Q: How does a small protein hold a surface that offers greasy side chains, exposed backbone, lysines and acids all at once? Oily contacts need a close fit, each charge needs its opposite, and the backbone needs polar partners. The target here is TsaE, the tRNA threonylcarbamoyladenosine biosynthesis protein, from Candidatus Falkowbacteria, and the binder is a 67-residue miniprotein.
Target sequence: MKIVTNSEQETLDFARKFVLELKGGEVFLLEGNLGAGKSVFVRGVAMGLGVKKNITSPTFVIMKVYDVAKHDKIKKLVHIDAYRVEADDLFQIGLEEYLNDPETVVFIEWGEKVAKDLKKYKFKTIKIEHQDNLREINIQ
Starting binder: MTPRETYLRQKAAFEEILGQLRALGPDADDAIEFREIQWFEADNAPERKAALRLGLHTLRKLRKAQQ

Predicted complex (target, then binder):
Amino acid sequence: MKIVTNSEQETLDFARKFVLELKGGEVFLLEGNLGAGKSVFVRGVAMGLGVKKNITSPTFVIMKVYDVAKHDKIKKLVHIDAYRVEADDLFQIGLEEYLNDPETVVFIEWGEKVAKDLKKYKFKTIKIEHQDNLREINIQ
Amino acid sequence: MTPRETYLRQKAAFEEILGQLRALGPDADDAIEFREIQWFEADNAPERKAALRLGLHTLRKLRKAQQ
């Protein structure tokens, strides 16, 4: 799936609607340069799932675990920022307990850093490329 | 265990990890700062558990590097 958004608000709106594609157990590796829109995409997903807390990039906390209010199967949204850590660090903090859990959806910013270590799990990649005022979003 | 009891156990474990990091000397200063920020930003038991696990992992790595 490949789309283009013309503003941050359009990225939010797309991500909010993208929730309709979620069945539970999905793991998304977010790729893109700083400022490309990775956290904005996760915020849109969180809005669509009815997460009541504000979403910010978990740069220092590494992993945020949110309760989901608006989905029949998904109960938790896990938002990870891998920028400051290695893949081994993520497994030591307990990432594995959320991977492919049918009541959880996981989003990992800077996810290319951990893709090799996740080969035995099912995951998809969301690549966000920022060009001028446009974002190209490719979901594989 | 109640949420309060869980929090108090996690807090005590975190303070113990910080104490052991401080005992390593100045090489641990950056790690201590990051672990304290991570702890401060953790809002629930799973997030605190992640902070404790990363703190222990960091401590092990720094001890090994000082050998």
């Amino acid at each position: 799936m490949k789309i283009v958004t013309n503003s941050e608000q359009e990225t939010l709106d797309f991500a909010r609607k993208f929730v309709l594609e979620l069945k539970g157990g999905e793991v998304f590796l977010l790729e893109g340069n700083l400022g490309a829109g990775k956290s904005v995409f996760v915020r849109g997903v969180a809005m669509g799932l009815g997460v009541k807390k504000n979403i910010t990039s978990p740069t220092f906390v590494i992993m945020k675990v949110y309760d989901v209010a608006k989905h029949d199967k998904i109960k938790k949204l896990v938002h990870i920022d891998a920028y400051r850590v290695e893949a081994d660090d993520l497994f030591q903090i307990g990432l594995e307990e959320y991977l492919n859990d049918p009541e959880t959806v996981v989003f990992i910013e800077w996810g290319e850093k951990v893709a090799k270590d996740l080969k035995k799990y099912k995951f998809k990649t969301i690549k966000i490329e920022h060009q001028d005022n446009l974002r190209e979003i490719n979901i594989q | 265990m109640t949420p309060r009891e869980t929090y108090l156990r996690q807090k005590a474990a975190f303070e113990e990890i910080l104490g052991q990091l401080r005992a390593l000397g100045p090489d641990a200063d950056d790690a201590i700062e990051f672990r304290e920020i991570q702890w401060f930003e953790a809002d629930n038991a799973p997030e605190r558990k992640a902070a404790l696990r990363l703190g222990l992992h960091t401590l092990r790595k720094l001890r090994k590097a000082q050998q």
What does the starting binder do at this site?

A: First, a caution: the structures are computer predictions, and each mutation's effect is judged from the modelled interface, not measured. In the model, the binder's second helix sets Phe34, Ile37 and Gln38 against target Phe60, and Gln38 and Glu41 against target Val61. In the following loop, Asp43 pairs with target Lys53 and Lys64, while Asn44 hydrogen-bonds to the backbone of target Val65. On the third helix, Pro46 and Glu47 hold the Val65 and Lys64 end, Ala50, Arg53 and Leu54 meet target Ile93, and His57 and Lys61 face target acids Asp88 and Asp89.

Q: The first round is p.Thr58Ser, on the third helix. The binder's Thr58 has no steady contact with the target. What does the mutation do?

A: No clear change in binding is predicted, so the running best stays as it is. Ser58 doesn't touch the target either. The binder's Glu47 gains a contact with target Val65, but that brings no evident benefit. Swapping one small hydroxyl side chain for another, away from the target, probably matters little.

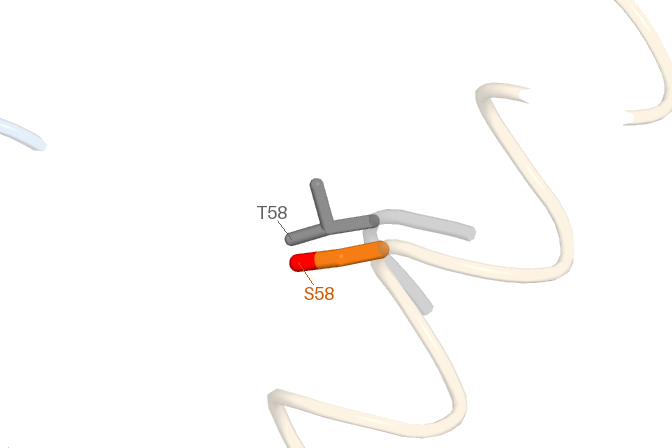
Close-up of p.Thr58Ser, with the old side chain gray and the new one orange; no target residue, which would be blue, is close enough to be drawn. In every panel, a dashed line is a polar contact in that particular model; the text follows the consensus of the predictions, so the two can differ.

Q: Next is a pair, p.Glu41Trp + p.His57Arg. The binder's Glu41 touches target Val61 and hydrogen-bonds through its own backbone to Lys64. His57 hydrogen-bonds to target Asp88 and Asp89 and lies against Asp89 and Gln92. How does the pair fare?

A: It is expected to be a weaker binder, by a plain margin, and is not kept. Trp41 keeps both of the old contacts. Arg57 forms salt bridges with target Asp88 and Asp89 and still touches Gln92. The contacts don't explain the loss, and since the mutations come together, neither can be singled out.

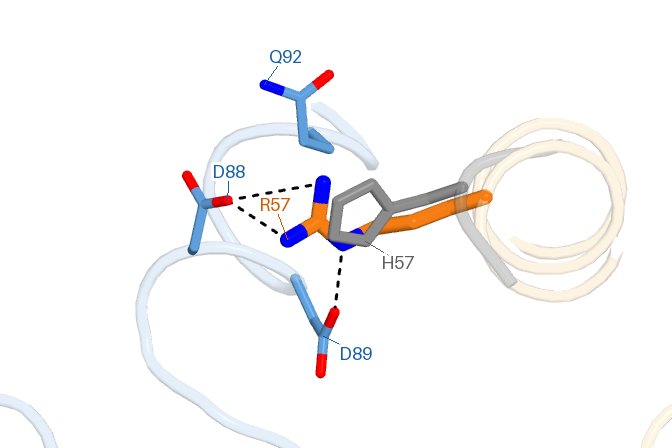
Close-up of p.His57Arg, with target Asp88, Asp89 and Gln92.

Q: What about p.Glu47Pro, near the start of the third helix? The binder's Glu47 forms a salt bridge with target Lys64 and hydrogen-bonds to the backbone of Val65.

A: A large predicted loss, so the running best is unchanged. The model no longer places the binder reliably, which leaves no new contacts to read. A likely reason is that proline has no charge with which to hold the lysine.

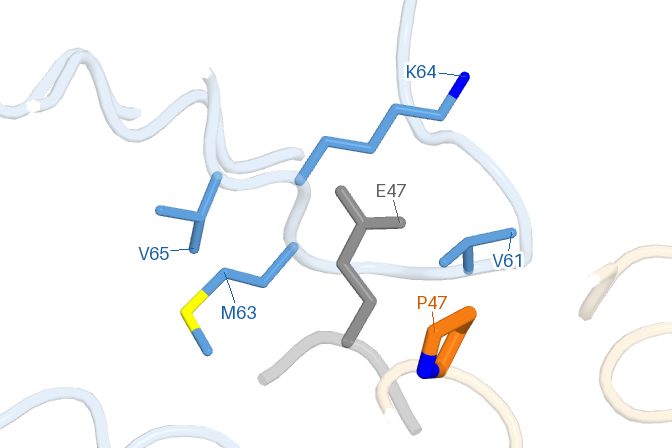
Close-up of p.Glu47Pro, with target Val61, Met63, Lys64 and Val65.

Q: Now the loop, with p.Asn44Tyr. The side chain of the binder's Asn44 hydrogen-bonds to the backbone of target Val65. Does a larger, aromatic residue serve there?

A: It is predicted to impair binding severely, and it is dropped. Again the prediction settles on no dependable placement, so Tyr44 has no contacts to report. Tyrosine is much bulkier than asparagine, and it may simply not fit where the smaller polar side chain does.

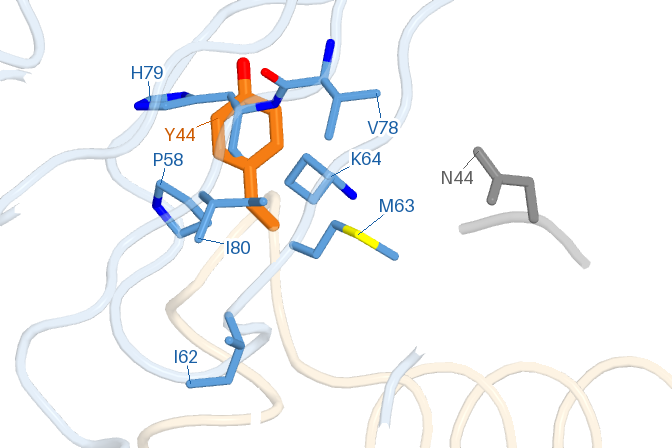
Close-up of p.Asn44Tyr laid onto the earlier design's pose, with target Pro58, Ile62, Met63, Lys64, Val78, His79 and Ile80.

Q: p.Leu52Val trims a greasy side chain on the third helix. The binder's Leu52 has no steady contact with the target. Does it matter?

A: Yes: a large predicted gain, and this design becomes the running best. Yet Val52 doesn't touch the target either, so the contacts don't explain the improvement. Any effect would have to be indirect.

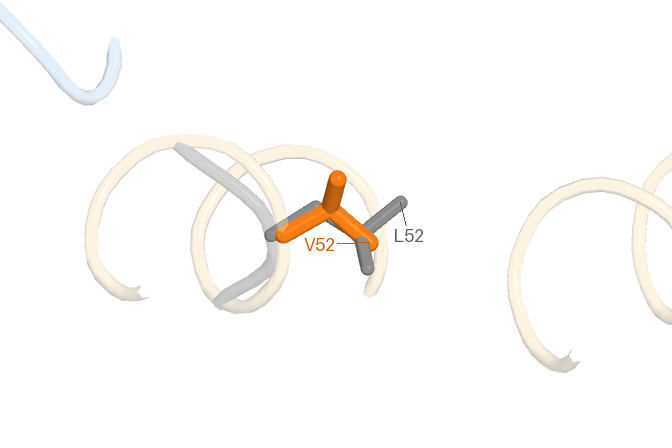
Close-up of p.Leu52Val, with no target residue close enough to be drawn.

Q: With Val52 in place, p.Glu47Pro comes up again. The binder's Glu47 still has its salt bridge with target Lys64 and its hydrogen bond to the backbone of Val65. Is the answer any different now?

A: No. Binding is again predicted to be far weaker than the running best, which stands. The model gives no trustworthy placement here either. The new background doesn't rescue proline, which fits the idea that the negative charge facing Lys64 matters.

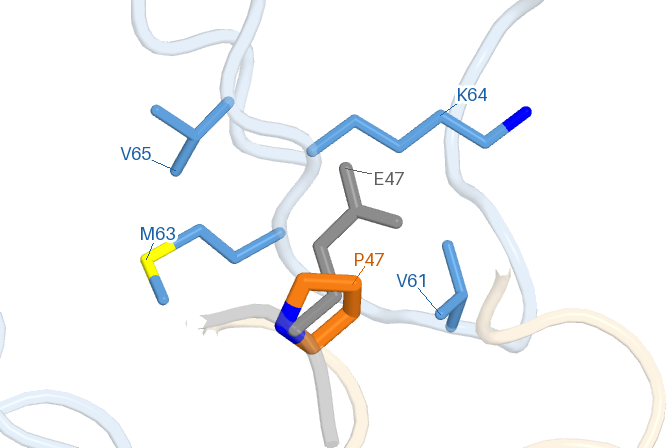
Close-up of p.Glu47Pro in the Val52 background, with target Val61, Met63, Lys64 and Val65.

Q: One turn further along the same helix is p.Ala50Met. The binder's Ala50 sits against target Ile93. What does a longer greasy side chain do?

A: It is expected to be a weaker binder, plainly so, and is not carried forward. Met50 keeps Ile93 and adds target Met63. Elsewhere, the binder's Phe34 gains Ile62 and Val85 and Glu47 gains Val61, but Gln38 and Glu41 lose their contact with Val61, and Glu41 loses its backbone hydrogen bond to Lys64. The larger side chain may crowd the interface and disturb its neighbours.

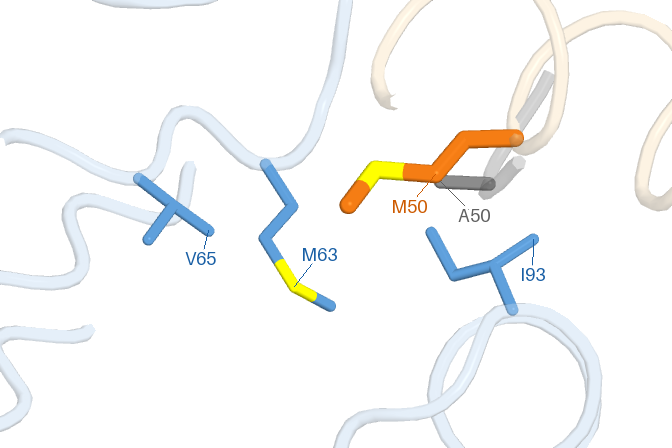
Close-up of p.Ala50Met, with target Met63, Val65 and Ile93.

Q: Then two neighbours in the loop change together, p.Ala42Gly + p.Asp43Lys. The binder's Ala42 makes only marginal contact with target Val61, while Asp43 forms a salt bridge with Lys64. What follows?

A: A large predicted loss; the running best stays. Gly42 remains at the margin of Val61, but Lys43 has no salt bridge and only grazes Lys64. Placing a positive charge near a target lysine probably hurts, though the pair leaves Gly42's share unknown.

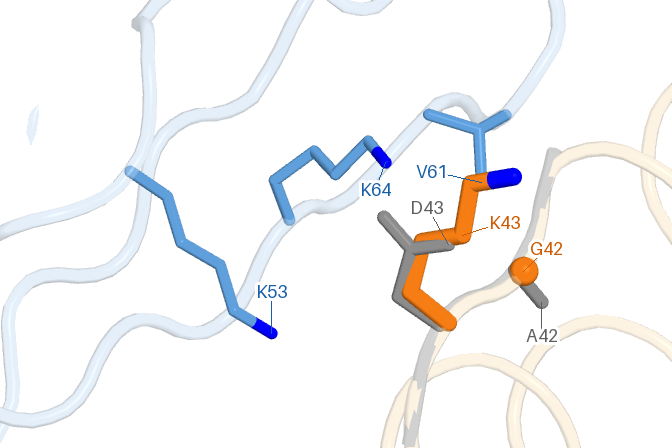
Close-up of p.Ala42Gly + p.Asp43Lys, with target Lys53, Val61 and Lys64.

Q: Back on the second helix, p.Glu41Asn. In the running best, the side chain of the binder's Glu41 touches target Val61 and hydrogen-bonds to its backbone, while Glu41's own backbone bonds to Lys64. Can a shorter, neutral side chain take over?

A: Not according to the prediction, which has it binding less well by a plain margin. The mutation is set aside. Asn41 still touches Val61 and keeps the backbone hydrogen bond to Lys64, but its side chain no longer bonds to the Val61 backbone. That is the visible difference, not an established cause.

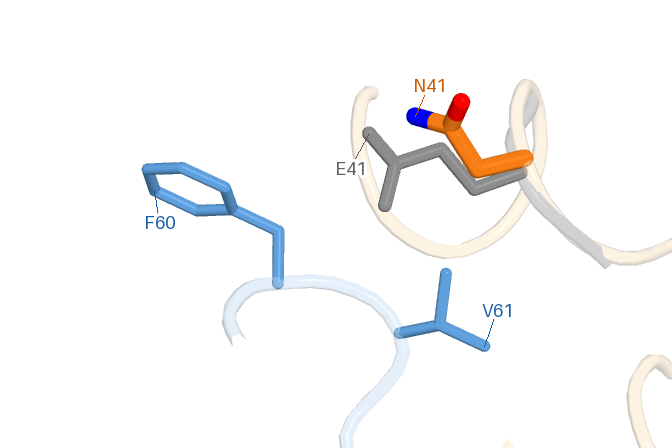
Close-up of p.Glu41Asn, with target Phe60 and Val61.

Q: The same position returns in a pair, p.Thr6Val + p.Glu41Gly. The binder's Thr6, on the first helix, has no steady target contact. Glu41 has the contacts just described. What happens when its side chain is removed altogether?

A: The pair is predicted to improve binding, a plain gain, and becomes the running best. Val6 still doesn't touch the target. Gly41 gives up both side-chain contacts with Val61 and keeps only the backbone hydrogen bond to Lys64. So the gain comes despite lost contacts, which don't explain it, and it can't be divided between the two mutations.

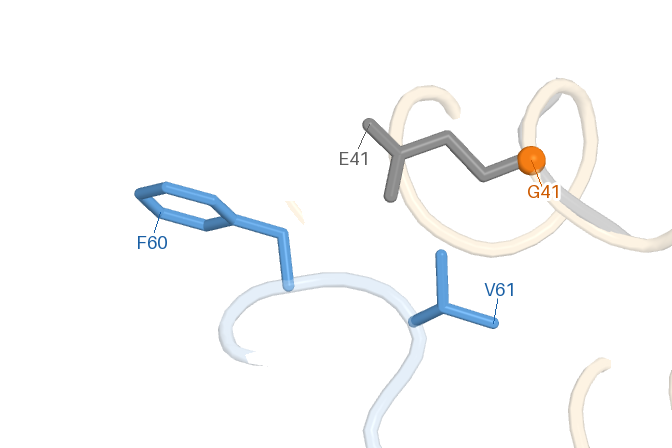
Close-up of p.Glu41Gly, with target Phe60 and Val61.

Q: Another pair: p.Gln38Glu + p.Ala50Met. The binder's Gln38 touches target Val61 and hydrogen-bonds to its backbone, and Ala50 rests against Ile93. Does a negative charge at 38 help?

A: The pair is expected to be a far weaker binder, so it goes no further. Glu38 does find a salt bridge with target Arg84 and touches Val61 and Ile62, but it loses the hydrogen bond to the backbone. Met50 again reaches both Met63 and Ile93. Phe34 loses target Phe60, Leu54 loses Asp89, and the binder's Arg35 now sits near Arg84, a like charge. Arg53 gains a hydrogen bond to the backbone of Ile93. A charge may suit the greasy surroundings of position 38 poorly, but Met50 could share the blame.

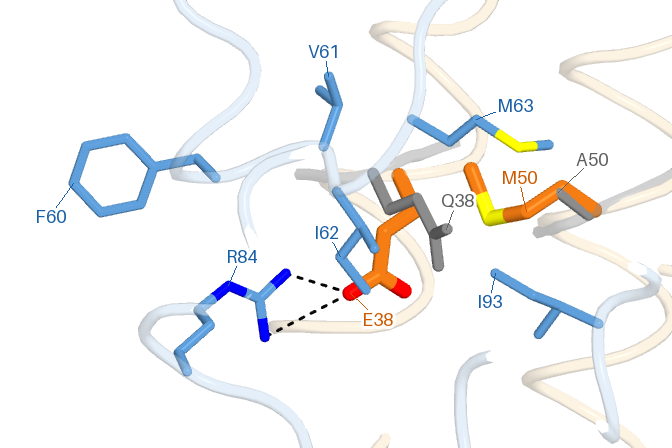
Close-up of p.Gln38Glu + p.Ala50Met, with target Phe60, Val61, Ile62, Met63, Arg84 and Ile93.

Q: p.Leu54Tyr puts an aromatic ring with a hydroxyl on the third helix. The binder's Leu54 lies against target Asp89 and Ile93. How is it received?

A: With a large predicted loss, and the running best holds. The whole binder shifts on the target. Tyr54 now meets Ile62 instead of Asp89 and Ile93, and His57 loses its hydrogen bond to Asp88. Tyrosine's added size and polarity may be hard to accommodate in the original placement.

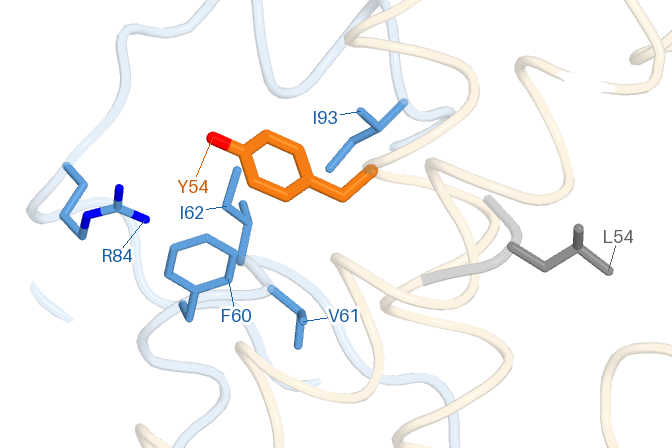
Close-up of p.Leu54Tyr, with the old binder laid onto the new pose and target Phe60, Val61, Ile62, Arg84 and Ile93.

Q: And p.His57Phe? The binder's His57 hydrogen-bonds to target Asp88 and lies against Asp89 and Gln92.

A: It is predicted to impair binding, by a plain amount, and is left out. Phe57 touches Asp88, Asp89 and Gln92, so contact is not what goes missing. The hydrogen bond is. A nonpolar ring is probably a poorer partner for two acids than histidine.

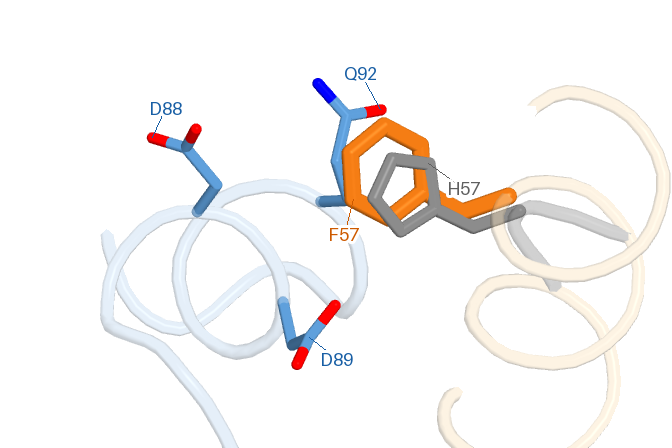
Close-up of p.His57Phe, with target Asp88, Asp89 and Gln92.

Q: On the second helix, p.Arg35Phe trades a positive charge for an aromatic ring. The binder's Arg35 has no steady target contact. What is the effect?

A: A plain predicted gain, and Phe35 joins the running best. It makes no steady target contact itself. Nearby, the binder's Phe34 exchanges target Phe60 for Ile62 and Val85, Gln38's hydrogen bond moves from the backbone of Val61 to that of Phe60, and Leu54 loses Asp89. These shifts accompany the gain but don't clearly account for it.

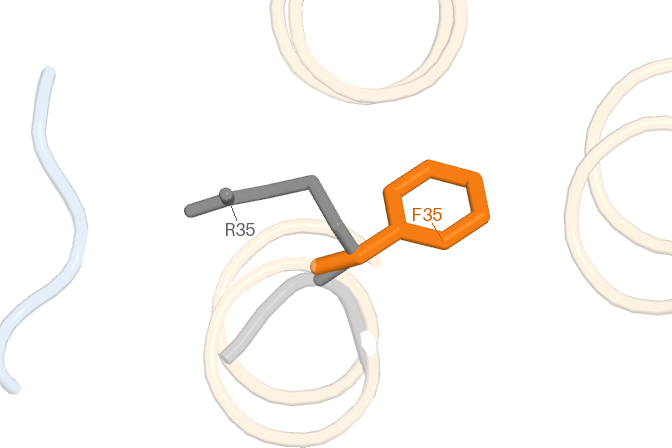
Close-up of p.Arg35Phe, with no target residue close enough to be drawn.

Q: p.Pro46Gly comes at the start of the third helix, where the binder's Pro46 rests against target Val65. Is that contact worth keeping?

A: It seems so: the mutant is expected to be a weaker binder, by a plain margin, and is rejected. Gly46 has no steady target contact. Without a side chain, it probably can't cover the greasy valine as proline does.

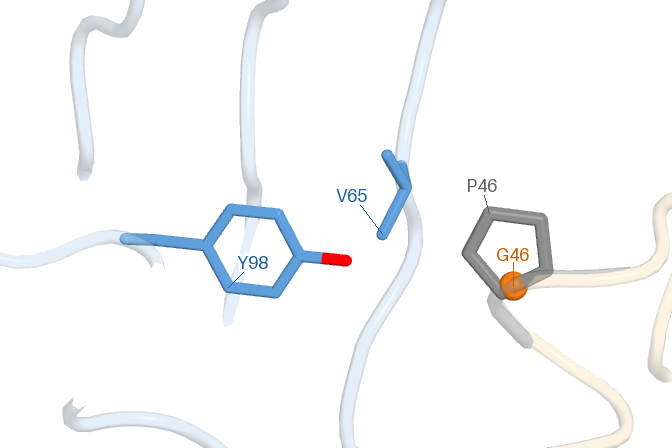
Close-up of p.Pro46Gly, with target Val65 and Tyr98.

Q: p.Gln38Arg tests a positive charge at 38. In the running best, the side chain of the binder's Gln38 hydrogen-bonds to the backbone of target Phe60 and Ile62 and touches Val61 and Ile62. Does arginine do as well?

A: Far from it; the predicted loss is large, and Gln38 stays. Arg38 still touches Val61 and Ile62 but keeps only the hydrogen bond to the Phe60 backbone. Around it, Phe34 leaves target Ile62 and Val85 for Phe60, and Ile37 loses Phe60, while Arg53 gains Gln92 and Leu54 gains Asp89. As with glutamate, a charge is probably ill suited to these greasy neighbours.

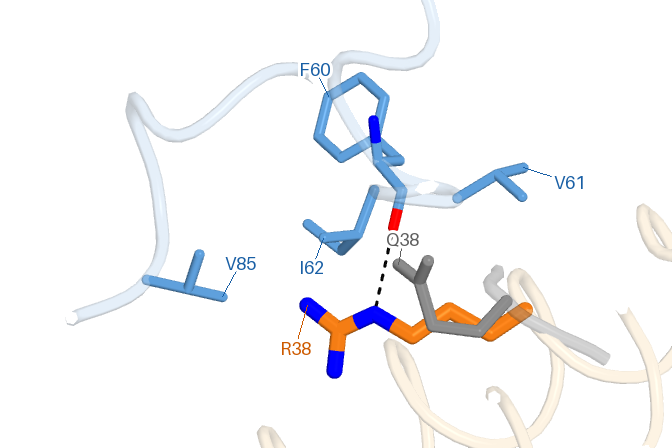
Close-up of p.Gln38Arg, with target Phe60, Val61, Ile62 and Val85.

Q: Position 50 again, with p.Ala50Pro. The binder's Ala50 still rests against target Ile93. Does proline fit?

A: It is predicted to bind far less well, and the running best is kept. Pro50 touches both Met63 and Ile93, so it makes more contact, not less. Proline is larger than alanine, and crowding is a plausible reason, as it is for methionine.

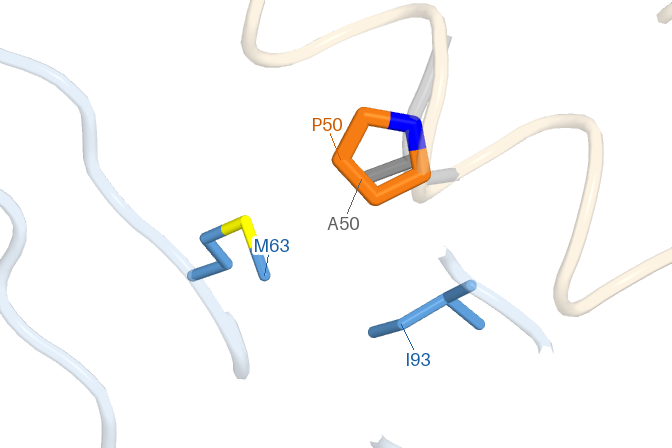
Close-up of p.Ala50Pro, with target Met63 and Ile93.

Q: Now p.Glu47Asp + p.Ala50Leu. The binder's Glu47 touches target Lys64 and Val65, with a salt bridge to Lys64 and a hydrogen bond to the Val65 backbone. Ala50 meets Ile93. Is keeping the charge at 47 enough?

A: Not in this pair, which carries a large predicted loss and is discarded. Asp47 keeps the salt bridge and the hydrogen bond but no longer lies against Val65, perhaps because it is shorter. Leu50 adds Met63 to Ile93. Arg53 gains a hydrogen bond to the backbone of Ile93, and His57 loses the one to Asp88. The two mutations' shares can't be separated.

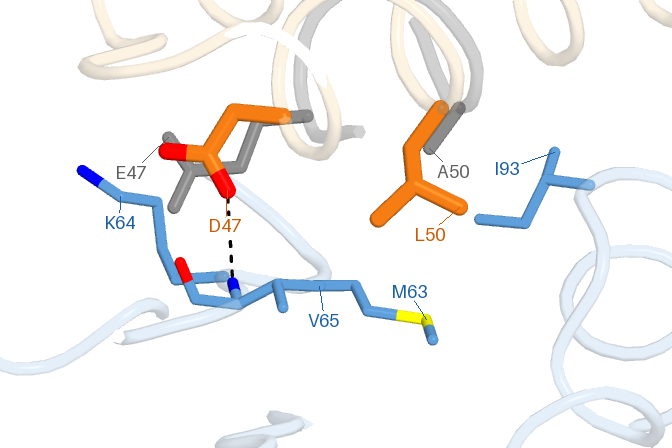
Close-up of p.Glu47Asp + p.Ala50Leu, with target Met63, Lys64, Val65 and Ile93.

Q: And p.Leu54Phe? The binder's Leu54 now touches target Ile62 and Ile93. Is an aromatic ring without the hydroxyl tolerated?

A: It is, with no clear change predicted, so the running best keeps Leu54. Phe54 touches Ile62, Val85, Asp89 and Ile93, and the binder's Phe34 gains Phe60. The wider contact brings no clear predicted advantage. Both side chains are nonpolar, which may be why they perform alike.

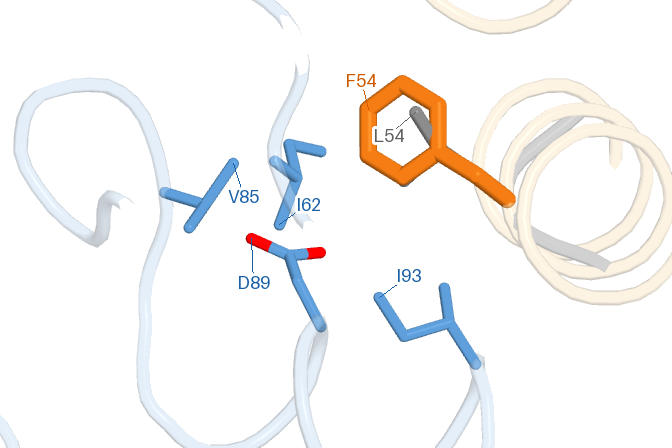
Close-up of p.Leu54Phe, with target Ile62, Val85, Asp89 and Ile93.

Q: Which design is the overall best, then?

A: The one carrying p.Thr6Val + p.Arg35Phe + p.Glu41Gly + p.Leu52Val, which is predicted to bind far better than the starting binder.
Final binder: MTPREVYLRQKAAFEEILGQLRALGPDADDAIEFFEIQWFGADNAPERKAAVRLGLHTLRKLRKAQQ

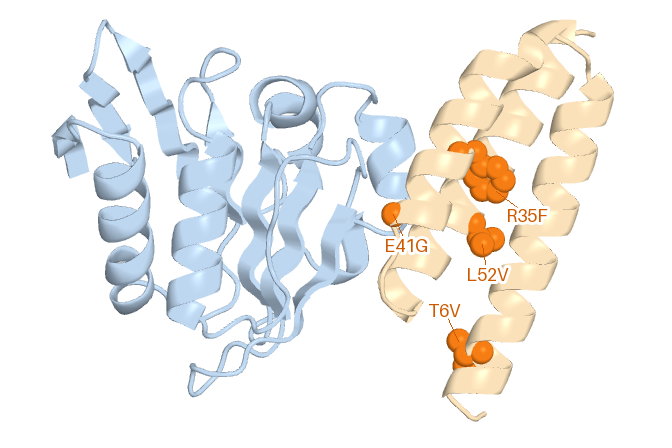
The whole final complex, with the target pale blue, the binder pale orange and the side chains that differ from the start as orange spheres.

Q: What does this target want from a binder?

A: The predictions favor matching each part of the site separately. Near target Lys53 and Lys64, they favor acids: Asp43 and Glu47 on the binder. Proline at 47 does badly in both backgrounds, while lysine at 43 and aspartate at 47 fail only in pairs, so those two verdicts are less certain. Near target Val65, a small polar Asn44 and a compact, greasy Pro46 are favored over tyrosine and glycine.

At 38, the predictions favor neutral glutamine, which can bond to the target's backbone beside Val61 and Ile62. Arginine there is costly, and glutamate does poorly in a pair. At 50, small alanine against Ile93 is preferred. Methionine and proline each lose out alone, and leucine in a pair, although all three touch more of the target. At 54, a nonpolar side chain suits, leucine or phenylalanine but not tyrosine. At 57, facing Asp88 and Asp89, histidine is favored over phenylalanine; arginine is unresolved, having been tried only alongside another mutation.

Position 41 is less clear. Asparagine is disfavored, and glycine appears in an improved design, but only together with Val6. Phe34, Ile37, Arg53 and Lys61 also line the modelled interface, but no round changes them, so their importance is untested.

Two cautions follow. More contact is not the same as better predicted binding, as position 50 shows. And residues that don't touch the target still deserve attention: p.Leu52Val and p.Arg35Phe both bring predicted gains that the contacts leave unexplained.